A histidine in a helix, with an arginine, an aspartate and several hydrophobic side chains nearby, marked the binding site on the target, a bacterial DUF885 domain-containing protein. The binder was a 118-residue nanobody. All structures and binding effects were computed, not measured.

Target sequence: MSHKIGQLTILRLREKARAELGPKFDIRAFHDEVLGAGALPMDVFEQRINSWIDRVKRGANTASG

Starting nanobody: EVQLVESGGGLVQPGGSLTLSCAASGFTVSDAIVAWYRQAPGKKRELVAGVFDEDEPVYMDSVKGRFTISRDNAKNSVYLQMNSLRAEDTAVYYCAALDLGETIRTYWGQGTLVTVSS

Co-folded model of the target and the binder:
């Protein structure tokens, strides 16, 4: 699997987060989720980021935990 | 193997400048997502600046206009130019790179200490 596919996936998730979170989107928080995920397969990583987006959207901005 | 080596840290007076360097091996910086993080004593590590493959950097609010991230593809290195330093910038600065192969994995350097003090 090429690094280009991974780069495109990360960029797609960033734009999804920006669109769905609007004013709640914080690029720093997105970077933290991306870089802090540990070693994950790409599809699990994508699911993790989508779950994070849903949590922030529900008003749990960087949630207390 | 992937390796990130930071350098350029040190003691500097408020208002001063430093340039941090991160020499990468085992991957090409132009193909990766790279970032600088910092960790002050007793605080969580935080993003300072990051560069995606689109070549548009992002910065934390408190460093915008003072810090500049850049890449030198010929030297396979990433830099952080830090100007107008303040005591609050005191931290260990880490270079990080995101490996986007079959497994998403983040590599970290050992860190370089920046102390801003009179």

Numbering ran sequentially along each chain, without an antibody scheme. Initially, binder L47, F52 and V58 surrounded the histidine, target H31. In CDR3, L100 lay against the target's N-terminal helix, and I104 paired its backbone with target L40 in a short strand. Each variant was built on the best design so far, termed the template.

For D53->P with E54->D in CDR2, the predicted outcome was a gain of affinity. P53 kept the contact with target Q7 and added I10. Whereas E54 had no steady partner, D54 lay against target L11 and formed a salt bridge with R14. Added nonpolar contact and a better-placed carboxylate may both have contributed. Both edits entered the template.

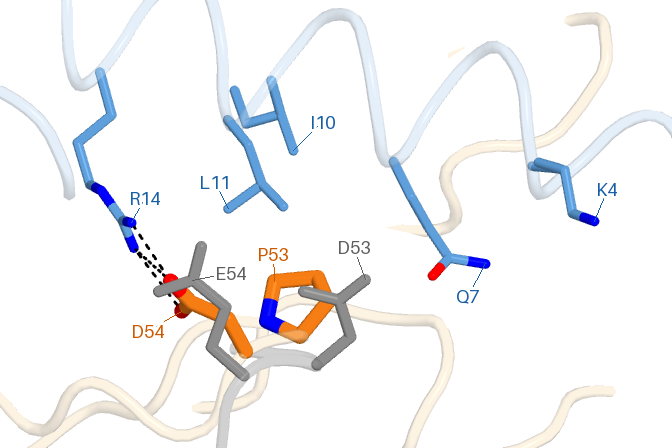
Edits D53->P and E54->D near target Q7, I10, L11 and R14, with old side chains gray, new ones orange and target residues blue. Only one of the repeated predictions is pictured each time, with dashes for its possible hydrogen bonds; only those that persist from model to model count as bonds in the text.

The variant combining A35->Q in CDR1 and G50->T in CDR2 was predicted to be a greatly impaired binder. Both original residues only grazed target H31. The variant could not be placed reliably, so crowding near the histidine by the larger side chains remained a conjecture.

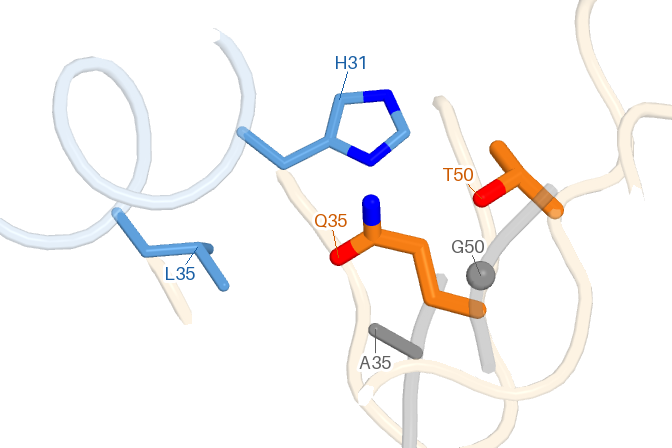
Edits A35->Q and G50->T beside target H31 and L35.

With V58->S in CDR2, binding was expected to hold about steady. Valine had rested against target I27, R28 and H31; serine kept I27 and hydrogen-bonded to H31. The polar bond may have offset the lost packing. The template retained valine.

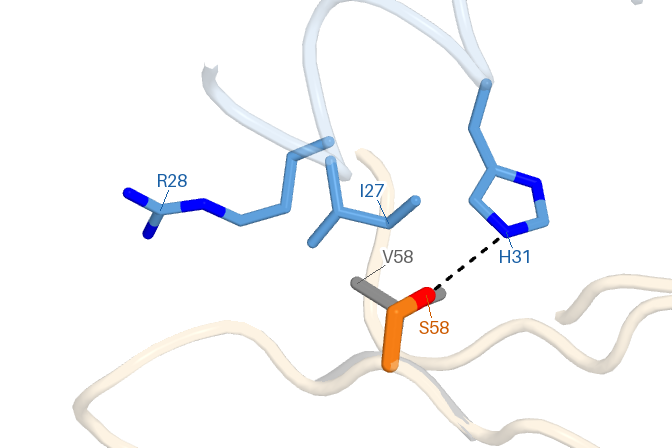
Edit V58->S with target I27, R28 and H31.

Together, D31->T and I33->V in CDR1 and V58->D in CDR2 were predicted to make the nanobody bind better. T31 exchanged a hydrogen bond to target Q7 for packing against H3 and Q7, while V33 kept target I10 but released H31. D58 hydrogen-bonded to that histidine and still touched target I27. Binder F52 gained target I10 and L11, and binder E56 lost its salt bridges to R14 and R18 along with a like-charge approach to E15. No edit could be credited alone, and all three were carried forward.

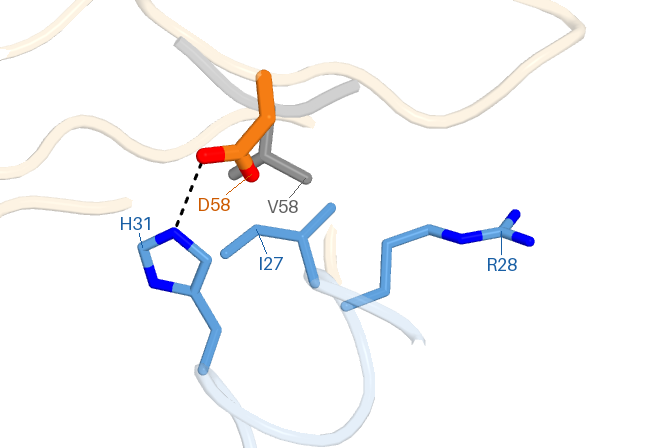
Edit V58->D with target I27, R28 and H31.

The CDR3 edits I104->L and T106->A greatly weakened computed binding relative to the template. L104 preserved the backbone bond to target L40 and the contacts with M42 and F45. A106 lost threonine's hydrogen bond to the target L35 backbone but gained a backbone bond with G38. The missing hydroxyl or leucine's different branching may have mattered, although these modest changes hardly explained so large a loss.

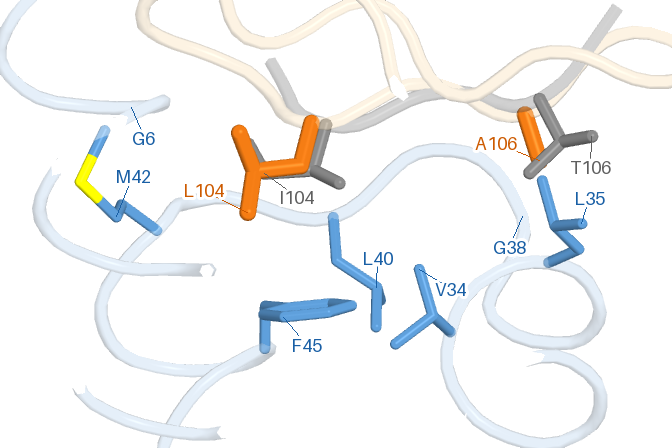
Edits I104->L and T106->A among target L35, G38, L40, M42 and F45.

Modelled binding for A35->F, F52->I and T106->M, one edit in each CDR, seemed far weaker than for the template. F52 had spanned target I10, L11, R14, I27, F30 and H31, a surface that isoleucine probably could not cover. Position 35 also gained bulk beside target L35, and position 106 lost its hydroxyl. No dependable complex emerged to distinguish these possibilities.

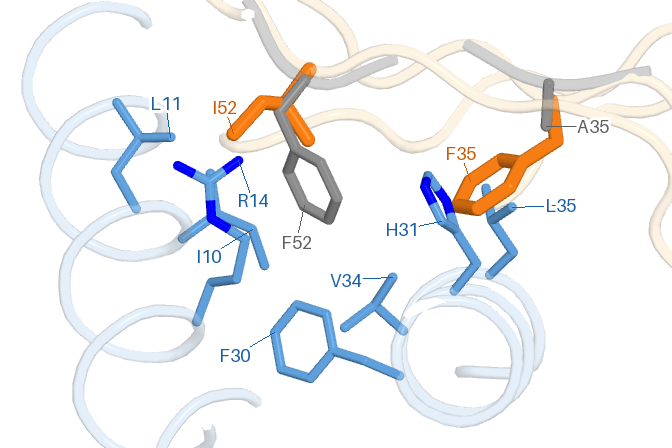
Edits F52->I and A35->F, overlaid on the template's pose, near target I10, R14, F30, H31 and L35.

For L98->F with T103->L in CDR3, the prediction was a large loss of affinity. L98 had contacted target V34, and T103 target A39. Both replacements were larger and may not have fitted, but the variant's placement was too uncertain to show this.

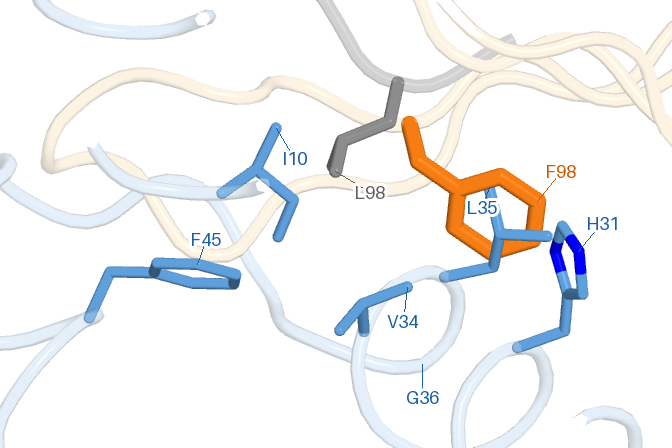
Edit L98->F, overlaid on the template's pose, near target I10, V34, L35 and F45.

The variant with G50->A in CDR2 and D99->Y and G101->Y in CDR3 was computed to be an impaired binder. A50, like glycine, merely brushed target H31. Y101 settled against target S2 and H3, but Y99 gave up aspartate's hydrogen bond to H3 and found no steady partner. Losing that bond, or the flexibility of the glycines, may have outweighed the new packing.

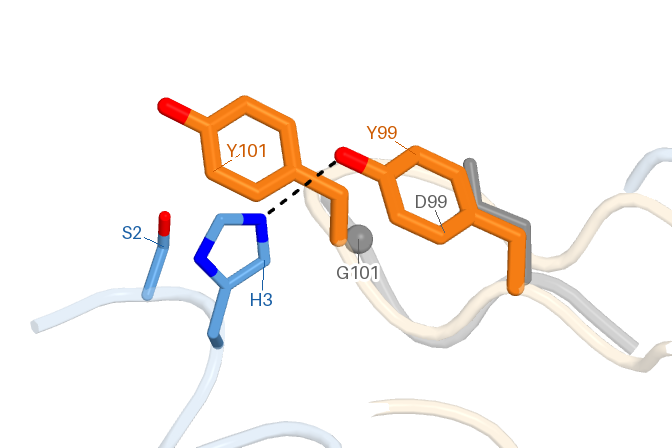
Edits G101->Y and D99->Y beside target S2 and H3.

With V34->L in CDR1, P57->T in CDR2 and E102->Y in CDR3, binding was expected to rise. Binder position 34, previously without a steady contact, now hydrogen-bonded through its backbone to target H31. Position 57 stayed off the target, and position 102 lost a backbone bond with target M42. Elsewhere, binder V33 reached H31 and the binder L47 backbone bonded to target R28. The benefit thus appeared indirect, perhaps a reseating of the loops. All three edits joined the template.

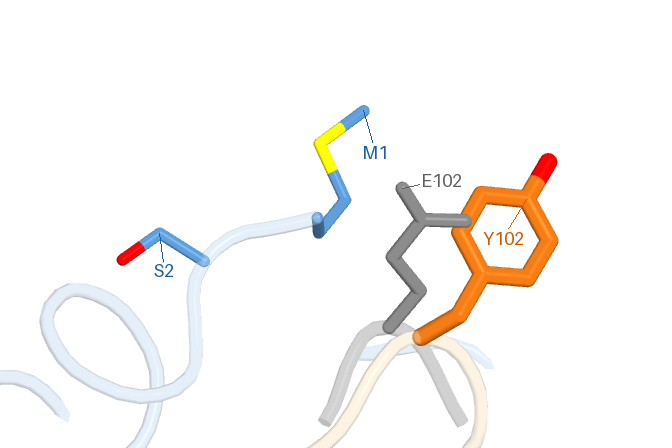
Edit E102->Y near target M1 and S2.

Combining V33->K in CDR1 with L100->Q and I104->E in CDR3 was predicted to make the nanobody bind far worse. V33 had touched target I10 and H31, L100 target G6 and I10, and I104 target M42 and F45. No reliable arrangement was found, plausibly because charged and polar groups are costly to bury against such largely nonpolar surfaces.

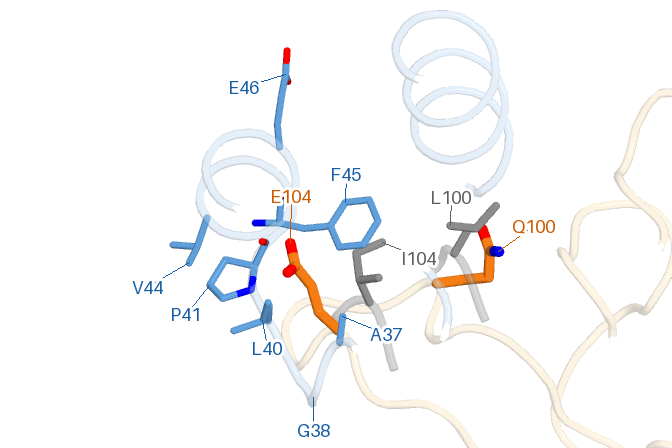
Edits I104->E and L100->Q, overlaid on the template's pose, near target A37, L40, F45 and E46.

The edits D58->Y in CDR2 and I104->L in CDR3 sharply weakened predicted binding relative to the template. D58 had hydrogen-bonded to target H31, and I104 had rested on target M42 and F45. The new contacts could not be assigned with confidence. Leucine at 104 had again accompanied a large loss, suggesting a preference for isoleucine's shape, though it was not tested alone.

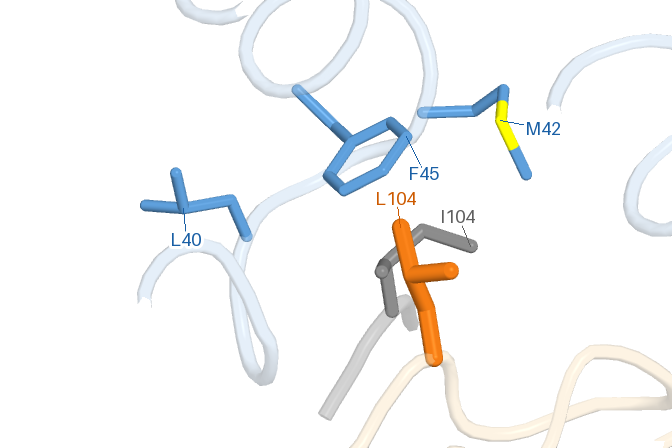
Edit I104->L with target L40, M42 and F45.

Modelled binding for L98->A in CDR3 seemed stronger than for the template. Leucine had pressed against target V34 and F45, whereas alanine only skimmed V34 and L35. Other binder residues gained target contacts, V33 with V34, L100 with M42 and I104 with A37, although contacts from T31 to H3, V33 to I10 and T103 to A39 lapsed. Removing bulk may have let the neighbouring residues seat better, consistent with the poor prediction for the variant containing F98. The edit was carried forward.

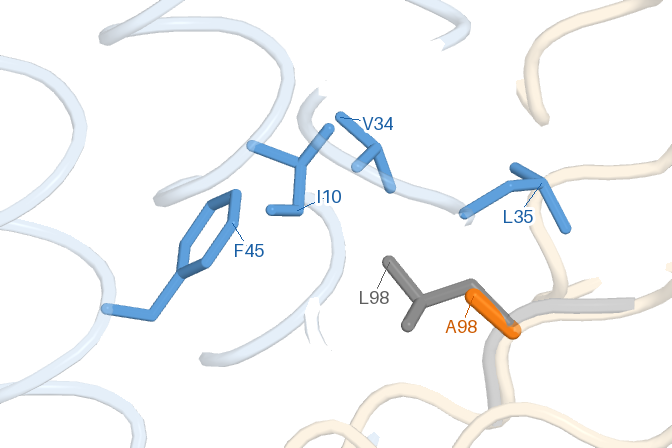
Edit L98->A among target I10, V34, L35 and F45.

For T103->S in CDR3, the predicted outcome was essentially no change in affinity. Threonine had lain against target L40, while serine made only glancing contact with L40, P41 and M42. The methyl group apparently contributed little, and the template kept threonine.

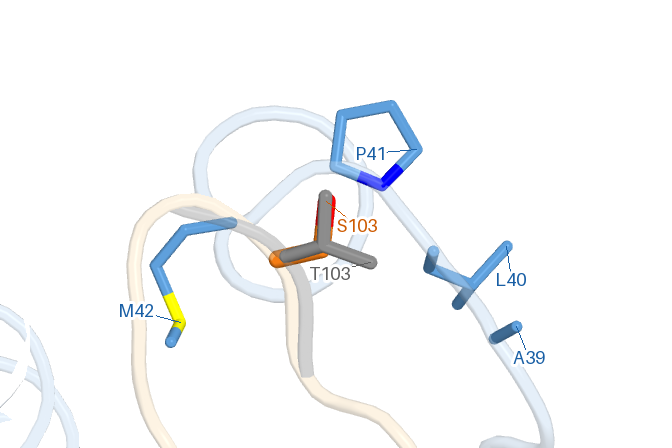
Edit T103->S beside target A39, L40, P41 and M42.

The variant bearing A35->W in CDR1 and T103->V and I104->Y in CDR3 was predicted to be a much poorer binder. Unlike alanine, W35 hydrogen-bonded to target H31 and packed against H31, V34 and L35. V103 stayed on target L40, and Y104 kept its backbone pairing while extending to target V34 and G38. However, binder V33 lost target H31 and V34, and binder L34 lost its bond to H31. The large rings may have won their contacts by displacing more useful ones.

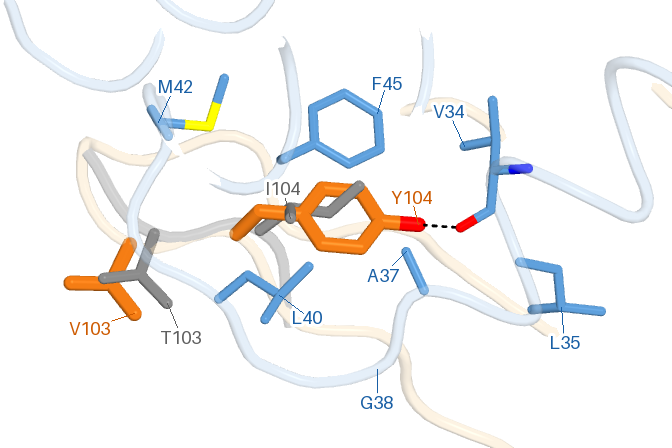
Edits I104->Y and T103->V among target V34, A37, G38, L40, M42 and F45.

With D58->Y and Y59->N in CDR2, binding was expected to fall steeply. Y58 retained target I27 and R28 but lost both packing and hydrogen bonding with H31, and N59 dropped a marginal contact with target R28. Hydrogen bonds from binder L47 to target R28 and from binder T106 to target L35 also vanished, suggesting a disturbance beyond the edited loop.

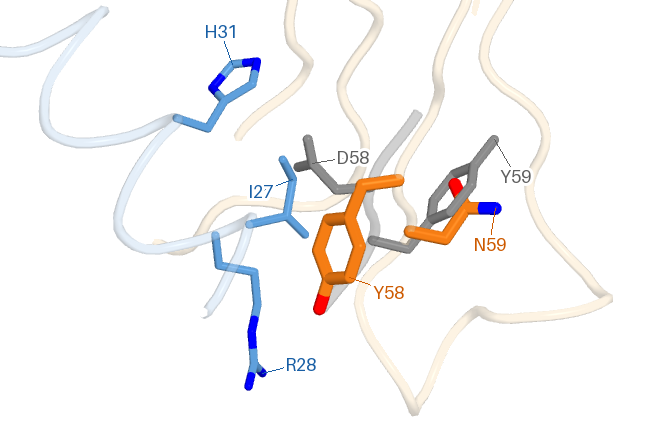
Edits D58->Y and Y59->N with target I27, R28 and H31.

Pairing V33->A in CDR1 with V51->L in CDR2 was computed to make the nanobody bind much worse. V33 had covered target H31, V34 and L35, whereas V51 scarcely reached H31. Alanine may have left a gap, or leucine may have shifted CDR2, but no trustworthy structure was obtained to check either idea.

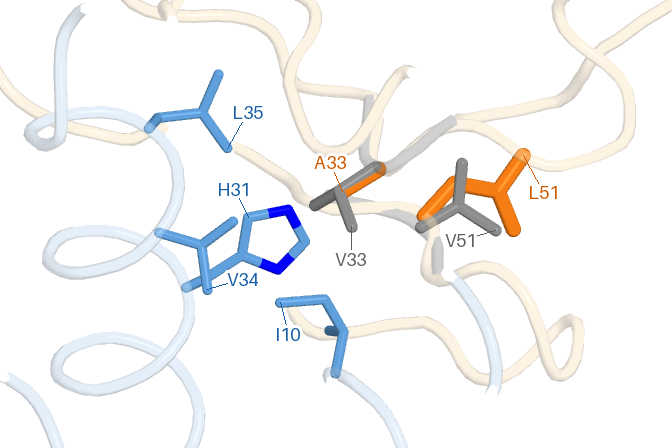
Edits V33->A and V51->L, overlaid on the template's pose, near target I10, H31, V34 and L35.

The edits T31->I and V33->L in CDR1 and F52->Y in CDR2 left predicted binding greatly weakened relative to the template. I31 added target H3 to its Q7 contact, Y52 added target L11 to phenylalanine's partners, and L33 lost target L35. CDR3 also loosened: L100 left target M42, I104 left A37, and T106 lost its hydrogen bond to L35. The larger side chains may have nudged the nanobody out of position.

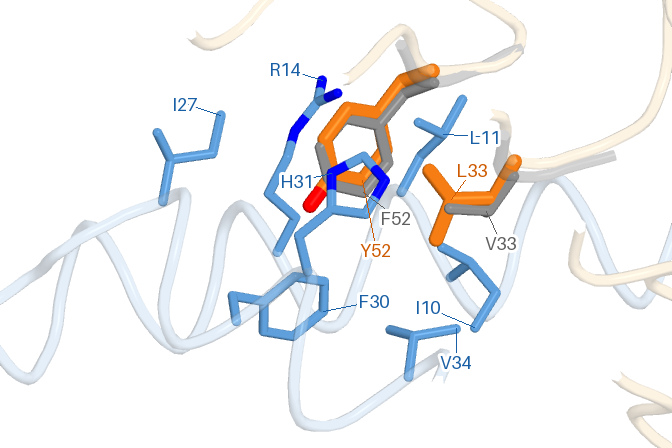
Edits F52->Y and V33->L among target I10, L11, R14, F30, H31 and V34.

Modelled binding for G50->D with D58->L in CDR2 seemed far weaker than for the template. L58 lost the hydrogen bond to target H31 and the contact with R28. D50 bonded to H31 instead, where glycine had hardly reached, but binder V33 and L34 both lost hold of the histidine. A bond from position 50 was apparently no substitute for the earlier arrangement.

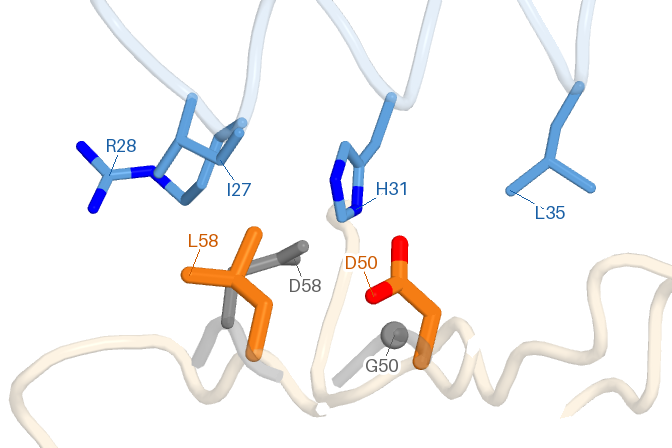
Edits D58->L and G50->D with target I27, R28, H31 and L35.

The best design overall carried D31->T, I33->V, V34->L, D53->P, E54->D, P57->T, V58->D, L98->A and E102->Y. It was predicted to bind far better than the starting nanobody, and its interface was modelled with confidence. In that complex, binder Y102 touched target S2 and had recovered the backbone bond with M42.

Final nanobody: EVQLVESGGGLVQPGGSLTLSCAASGFTVSTAVLAWYRQAPGKKRELVAGVFPDDETDYMDSVKGRFTISRDNAKNSVYLQMNSLRAEDTAVYYCAAADLGYTIRTYWGQGTLVTVSS

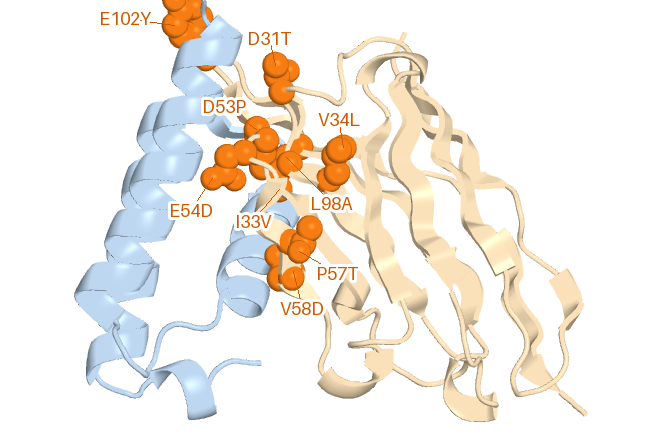
The whole final complex, with the target pale blue, the binder pale orange and side chains that differ from the start as orange spheres.

Taken together, the predictions favored a binder that enclosed target H31 without crowding it, using valine at 33, the backbone of 34, leucine at 47, phenylalanine at 52 and a compact residue at 58, where aspartate supplied a hydrogen bond. Acidic binder residues at 54 and 56 paired with target R14. In CDR3, the favored design placed nonpolar L100 against target I10 and M42 and I104 against A37 and F45, with backbone pairing to L40 and a hydrogen bond from binder T106 to the target L35 backbone. Alanine was preferred to leucine at binder 98, the only gain traced to a single edit, and 103 accepted threonine or serine. The disfavored binder changes, all inferred from combined edits, were added bulk at 35, 50, 58 or 98, replacement of V33, F52, I104 or T106, and polar or charged side chains facing the target's hydrophobic surface.